Shaping a nanobody against an algal RING ubiquitin ligase

The nanobody covers a surface made mostly of loops on a RING-type E3 ubiquitin transferase from core chlorophytes. Prolines, leucines and a tryptophan offer nonpolar patches among acidic and basic side chains.

Target sequence: MAELLGTDTDEDDFCPTCLEAYTDDNPKIFTRCGHSFHMQCIYAWLERKNTCPLCERPMDLQDDIML

Starting nanobody: QVQLVETGGGLVQPGGSLKLSCAASGSISSLYVVGWYRQAPGKQRELVATMYRSRTDYSEDSVKGRFTISRDNAKNTVYLQMNSLKPEDTAVYYCNARIVGYYELNYWGQGTQVTVSS

Folding the sequences together gives this model.
């Protein structure tokens, strides 16, 4: 990935909060606002915050986590 | 450690355009979430647009149709192209760069004034 040219179309398939890849035992989950994270990472984030880490839209575990 | 400096603000007539620039003094890799926020007098600072890698997000559809966030990694700079400006876009615009989820890094610029008036 180009650190200065992060204009690749999608992902290096890394979770933005921990910077590690998605795996079968720690899979990608999607949010209603259109972003993705490790399931465990977004759960841990939402224990302390109530917004998406990337776009800061309000986020709730029941309403905004898909899958 | 990273300093952000916004430029490009000014006085513009309704319907006009401005392009804001945010120059970073340190490297802001593709791992940073970069964004533009604005604060009008007497109001809270609000999100305008964010960019993470190739993904962009805008606060509202009307902003998305008129404003475009972008970055030039070679110049270590983030941009906000603002078209079809309206008086309600009058605000101080702030650049933000942050890393989420680690011990969190969060940098703000000092802001640049945009005034849209006839």
């Amino acid at each position: 990935m180009a650190e200065l040219l992060g204009t690749d179309t999608d992902e290096d398939d890394f979770c933005p909060t921990c910077l590690e890849a998605y795996t079968d035992d720690n899979p990608k989950i999607f949010t209603r606002c259109g972003h993705s994270f490790h399931m465990q990472c977004i759960y841990a984030w939402l224990e302390r915050k109530n917004t998406c880490p990337l776009c800061e839209r309000p986020m709730d575990l029941q309403d905004d986590i898909m899958l | 450690q990273v300093q952000l400096v916004e430029t490009g603000g000014g006085l513009v007539q309704p319907g006009g355009s401005l392009k804001l620039s945010c120059a970073a003094s340190g490297s802001i890799s593709s791992l940073y979430v970069v964004g533009w926020y604005r604060q009008a007098p007497g109001k809270q600072r609000e999100l305008v647009a964010t960019m993470y890698r190739s993904r962009t997000d805008y606060s509202e559809d009307s902003v998305k149709g008129r404003f475009t966030i972008s970055r030039d990694n070679a110049k270590n700079t983030v941009y906000l192209q603002m078209n079809s400006l309206k008086p309600e876009d009058t605000a101080v615009y702030y650049c933000n760069a942050r890393i989420v989820g680690y011990y969190e890094l969060n940098y703000w610029g000092q802001g640049t004034q945009v005034t849209v008036s006839s």

All structures and shifts in binding here come from computation, not experiment. Numbering is sequential along each chain, and residues belong to the nanobody unless marked as the target's. Each design modifies the parent sequence, the best so far.

1. What happens with Ser59 to Ile, Tyr102 to Met and Glu104 to Ser? The first two graze target Arg57 and Thr17, respectively, while Glu104 forms a salt bridge with target Lys49. Prediction: The effect is negative. No reliable pose emerges, perhaps partly because the charge pair is lost.

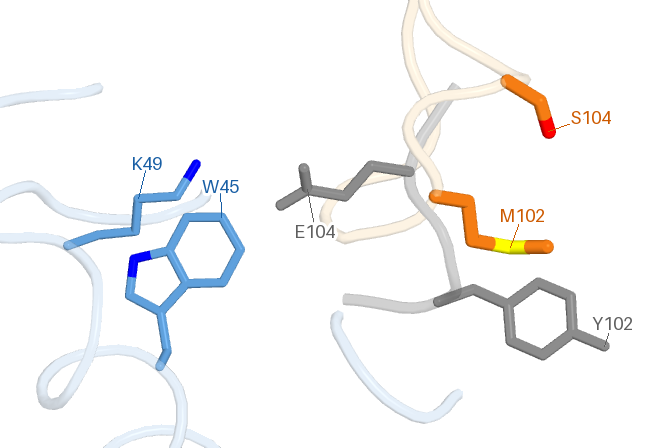
Glu104 to Ser and Tyr102 to Met overlaid on the parent pose, with old side chains gray, new ones orange, and target Trp45 and Lys49 blue. Here and below, any dashes link polar atoms that lie close in one sampled model; the text follows the consensus of the predictions, so the two can differ.

2. How do Val33 to Tyr and Asp57 to Tyr fare? Val33 rests against target Leu54, and Asp57 hydrogen-bonds to target His35. Prediction: Modelled binding is weaker. The nanobody's placement is uncertain, and two large rings may crowd these sites.

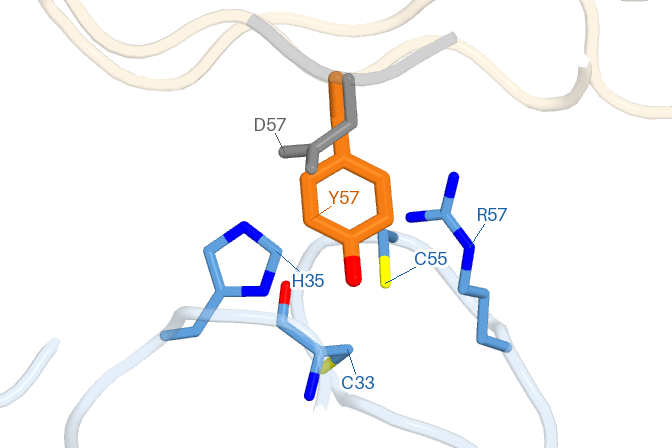
Asp57 to Tyr, overlaid near target His35, Cys55 and Arg57.

3. What about Ser29 to Ile, Thr50 to Ile and Val100 to Glu? Ser29 has no steady partner, Thr50 brushes target Leu54 and Cys55, and Val100 meets target Thr17, Trp45 and Pro53. Prediction: The effect is negative, with no convincing pose. Burying a charge in that largely nonpolar patch could be costly.

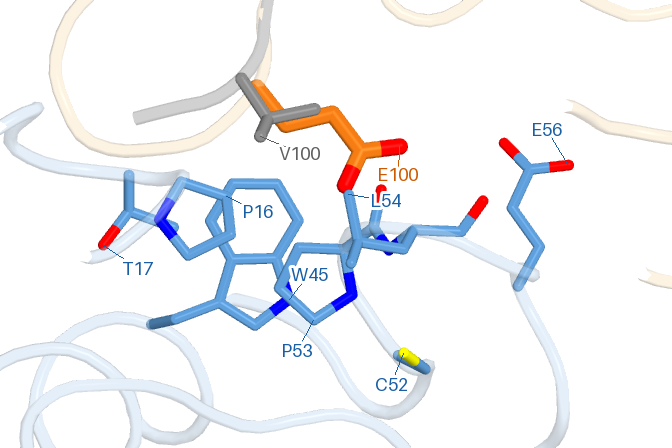
Val100 to Glu, overlaid near target Thr17, Trp45 and Pro53.

4. What follows from Leu31 to Phe, Tyr52 to Val and Arg55 to Asn? Leu31 touches target Leu19, Tyr52 covers target Pro16 and Leu54, and Arg55 contacts target Gly34 and His35. Prediction: Expected binding weakens. The pose is unresolved, possibly because valine covers less surface than a ring.

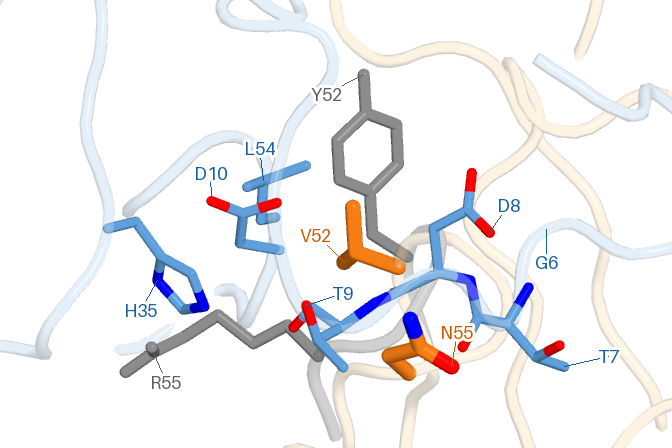
Arg55 to Asn and Tyr52 to Val, overlaid near target His35 and Leu54.

5. How do Leu31 to Asn and Val100 to Pro fare? Leu31 meets target Leu19, and Val100 meets target Thr17, Trp45 and Pro53. Prediction: The effect is positive, and both changes carry forward. Both positions keep their partners as the pose shifts. Thr50 gains a hydrogen bond to the target's Leu54 backbone, Arg53 trades target Asp12 for Glu11, and the Ser54 backbone bonds to that glutamate. Proline may stiffen the CDR3 loop, though its contribution is not isolated.

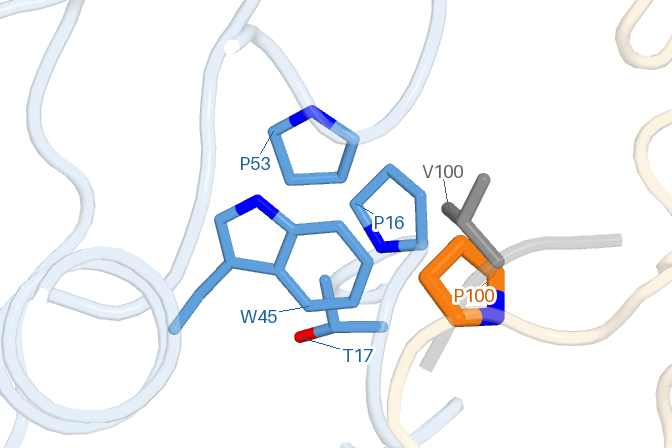
Val100 to Pro beside target Pro16, Thr17, Trp45 and Pro53.

6. What happens with Ser30 to Arg, Ile99 to Asn and Gly101 to Ala? Ser30 lacks a steady contact, Ile99 touches target Leu19, and Gly101 shares a backbone hydrogen bond with target Thr17. Prediction: Computed binding is stronger, making this the parent sequence. In a shifted pose, Arg30 and Arg53 reach target Phe14, Ala101 meets target Thr17 and Leu19, and Asn31 bonds to the target's Pro16 backbone. These gains may outweigh contacts lost at positions 50, 99 and 100.

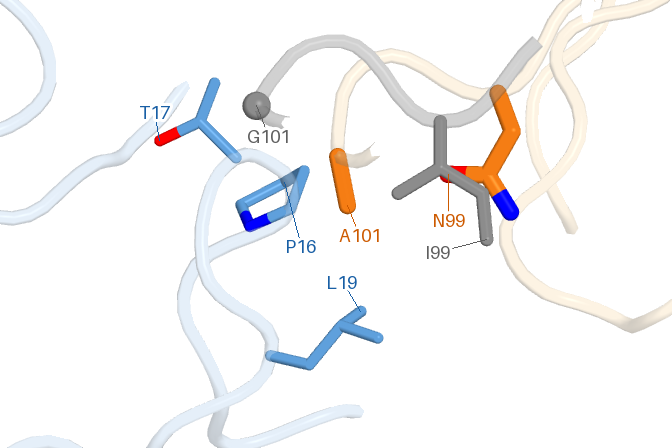
Gly101 to Ala and Ile99 to Asn near target Pro16, Thr17 and Leu19.

7. What about Arg30 to Pro, Tyr52 to Phe and Asp57 to Tyr? Arg30 touches target Phe14, Tyr52 covers target Pro16 and Leu54, and Asp57 contacts target His35 and Cys55. Prediction: The effect is strongly negative. No dependable pose appears, so lost packing, the missing hydroxyl and added bulk all remain possible causes.

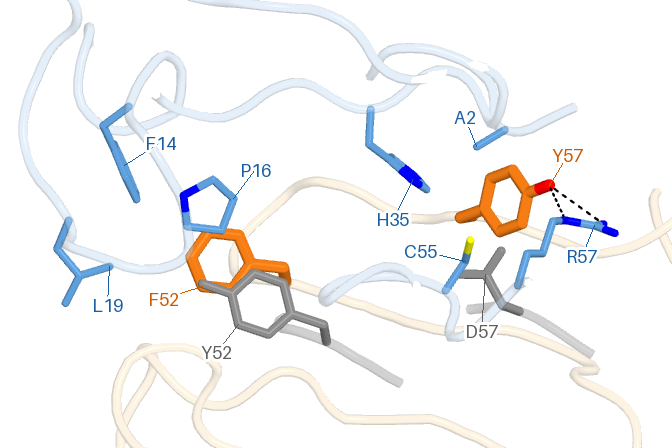
Tyr52 to Phe and Asp57 to Tyr near target Pro16, His35 and Cys55.

8. What follows from Thr50 to Asn, Arg53 to Gln and Tyr58 to Lys? Thr50 grazes target Leu54 and Cys55, Arg53 leans on target Phe14, and the Tyr58 backbone bonds to target Arg57. Prediction: Modelled binding is weaker. Asn50 gains a hydrogen bond to the target's Leu54 backbone, apparently too little to offset losing the other two interactions.

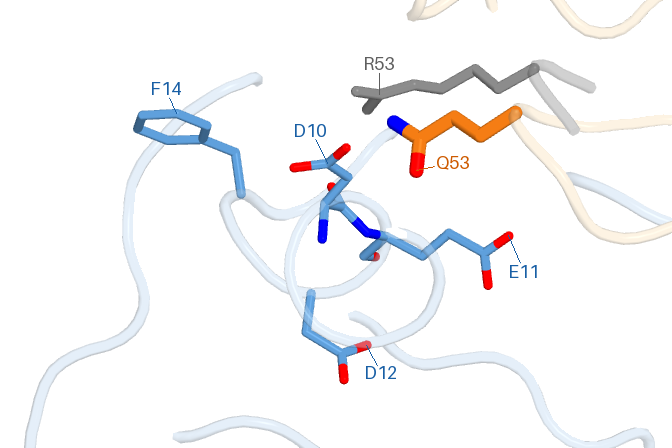
Arg53 to Gln beside target Glu11, Asp12 and Phe14.

9. How do Arg30 to Phe, Tyr58 to Gln and Ala101 to Trp fare? Arg30 meets target Phe14, Tyr58 bonds to target Arg57, and Ala101 nestles against target Thr17 and Leu19. Prediction: Much weaker binding is expected. The pose is uncertain, and tryptophan may be too large for alanine's space.

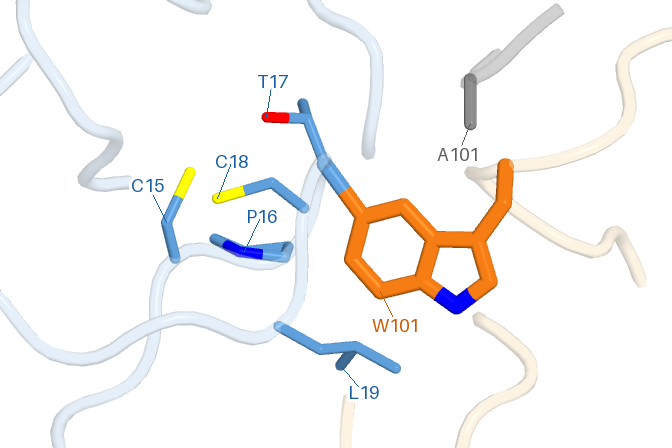
Ala101 to Trp near target Thr17 and Leu19.

10. What happens with Tyr52 to Met, Ser54 to Tyr and Asp57 to Glu? Tyr52 covers target Pro16 and Leu54, while the other two hydrogen-bond to target Glu11 and His35, respectively. Prediction: The effect is large and negative, with no reliable placement. Losing the ring at 52 or lengthening the polar side chains could spoil the fit.

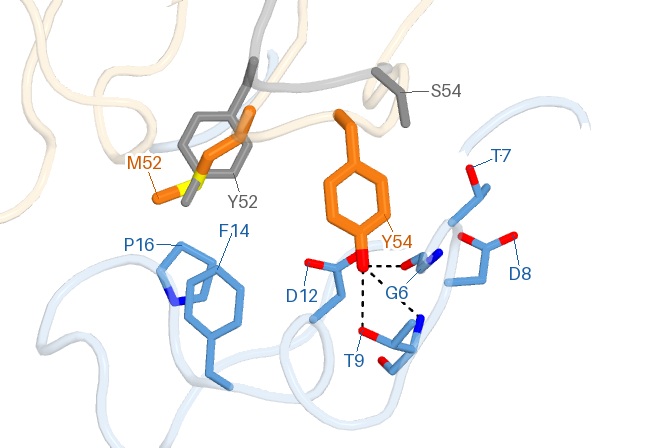
Ser54 to Tyr and Tyr52 to Met near target Asp12, Phe14 and Pro16.

11. What about Thr56 to Pro and Asp57 to His? Thr56 has no steady partner, while Asp57 bonds to target His35 and touches target Cys55. Prediction: Computed binding weakens. His57 lies against target Cys55 and Arg57, but the bond to target His35 disappears, as does Tyr58's bond to target Arg57. Those losses plausibly explain the decline.

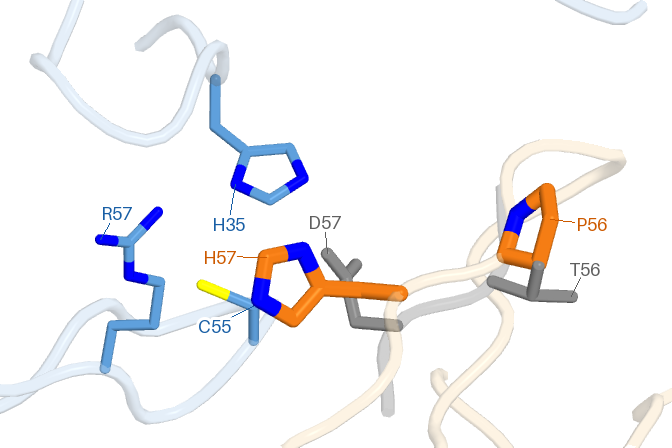
Asp57 to His and Thr56 to Pro near target His35, Cys55 and Arg57.

12. What follows from Ser54 to Gly, Thr56 to Pro and Tyr103 to Asp? Only Ser54 has a steady contact, a hydrogen bond to target Glu11. Prediction: The effect is positive, and all three changes join the parent sequence. The pose shifts, with salt bridges from Asp103 to target Arg48 and from Asp57 to target Arg57. These may more than repay the contacts lost with target Glu11, His35, Trp45 and Cys55.

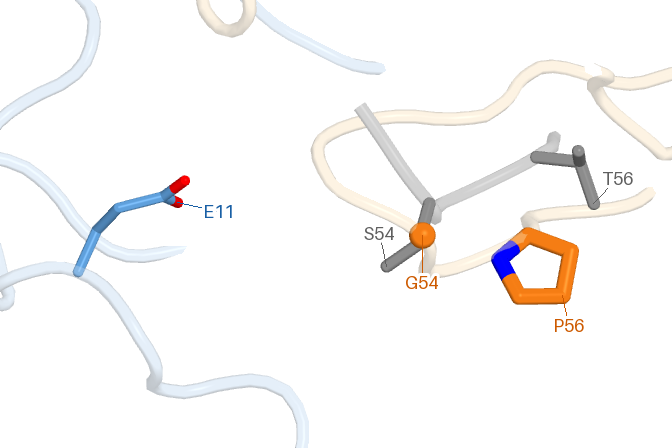
Ser54 to Gly and Thr56 to Pro with target Glu11.

13. How do Arg98 to Val, Ala101 to Ser and Asp103 to Glu fare? Arg98 bonds to the target's Pro53 and Leu54 backbone and pairs with target Glu56. Ala101 touches target Thr17 and Leu19, and Asp103 pairs with target Arg48. Prediction: Modelled binding is far weaker, without a credible pose. Valine cannot reproduce arginine's polar network, a likely contributor.

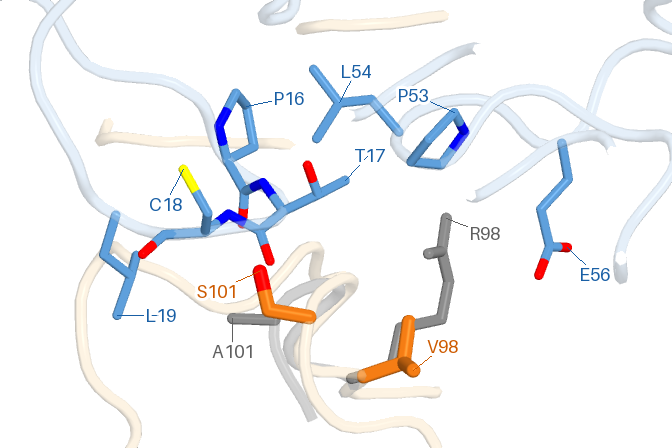
Ala101 to Ser and Arg98 to Val, overlaid near target Thr17, Pro53, Leu54 and Glu56.

14. What happens with Val33 to Leu, Tyr58 to Glu and Pro100 to Met? Val33 touches target Leu54, Tyr58 bonds to target Arg57, and Pro100 now meets target Pro16 and Pro53. Prediction: The effect is strongly negative. Placement is unclear, and larger side chains at 33 and 100 may crowd the interface.

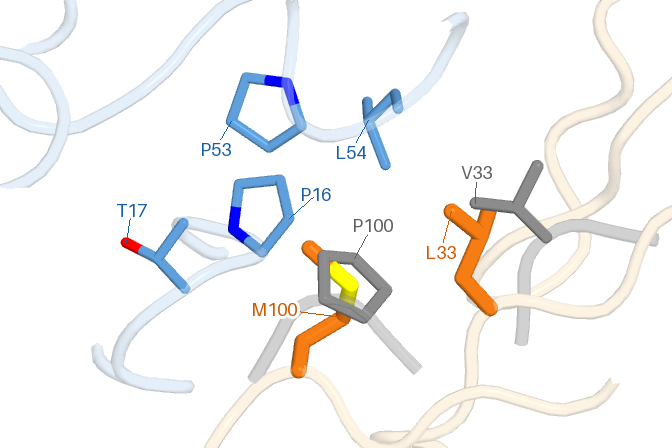
Pro100 to Met and Val33 to Leu near target Pro16, Pro53 and Leu54.

15. What about Arg30 to Pro, Asp57 to Ser and Pro100 to Arg? Arg30 rests on target Phe14, Asp57 pairs with target Arg57, and Pro100 touches target Pro16 and Pro53. Prediction: Expected binding is much weaker. No clear pose forms, perhaps because a salt bridge goes while a charge enters a nonpolar site.

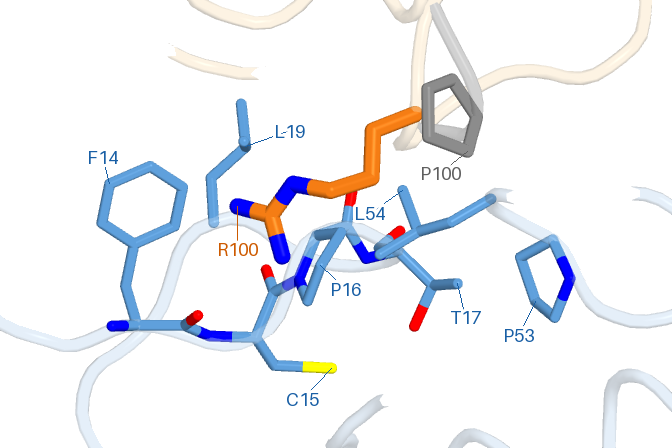
Pro100 to Arg, overlaid near target Pro16, Pro53 and Leu54.

16. What follows from Tyr58 to Phe and Pro100 to Leu? The Tyr58 backbone bonds to target Arg57, and Pro100 meets target Pro16 and Pro53. Prediction: The effect is strongly negative. Phe58 keeps the bond and Leu100 adds target Thr17 and Leu54. Despite other gains, Arg30 leaves target Phe14, and Asn31 and Arg98 each lose a bond to the target backbone. Leucine may gain its packing at their expense.

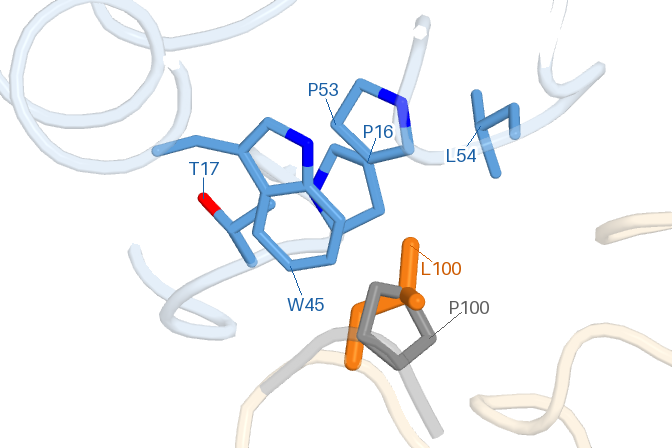
Pro100 to Leu beside target Pro16, Thr17, Pro53 and Leu54.

Design 12 is the best overall, combining the changes from designs 5, 6 and 12. Its predicted binding is far stronger than the starting nanobody's, with moderate confidence in the modelled interface.

Final sequence: QVQLVETGGGLVQPGGSLKLSCAASGSISRNYVVGWYRQAPGKQRELVATMYRGRPDYSEDSVKGRFTISRDNAKNTVYLQMNSLKPEDTAVYYCNARNPAYDELNYWGQGTQVTVSS

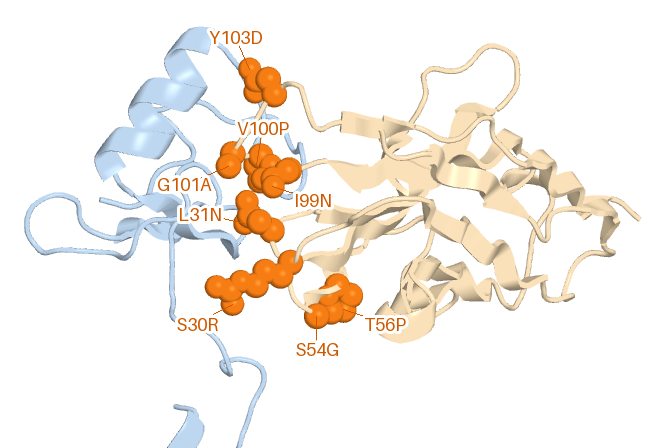
The final complex, with the target pale blue, the nanobody pale orange and changed side chains as orange spheres.

The predictions favor compact nonpolar residues at the center: Val33 against target Leu54, Pro100 against target Pro16 and Pro53, and Ala101 against target Thr17 and Leu19. Tyr52 adds a ring over target Pro16 and Leu54, while Arg30 and Arg53 lie against target Phe14. They also favor polar anchors, with Asn31 and Arg98 bonding to the target backbone, Tyr37 and Arg98 engaging target Glu56, and Asp57 and Asp103 pairing with target Arg57 and Arg48.

Because changes came in groups, the cautions are tentative. The predictions argue against added bulk at 33, long or charged side chains at 100, a large ring at 101, and replacing Tyr52, Asp57, Tyr58 or Arg98.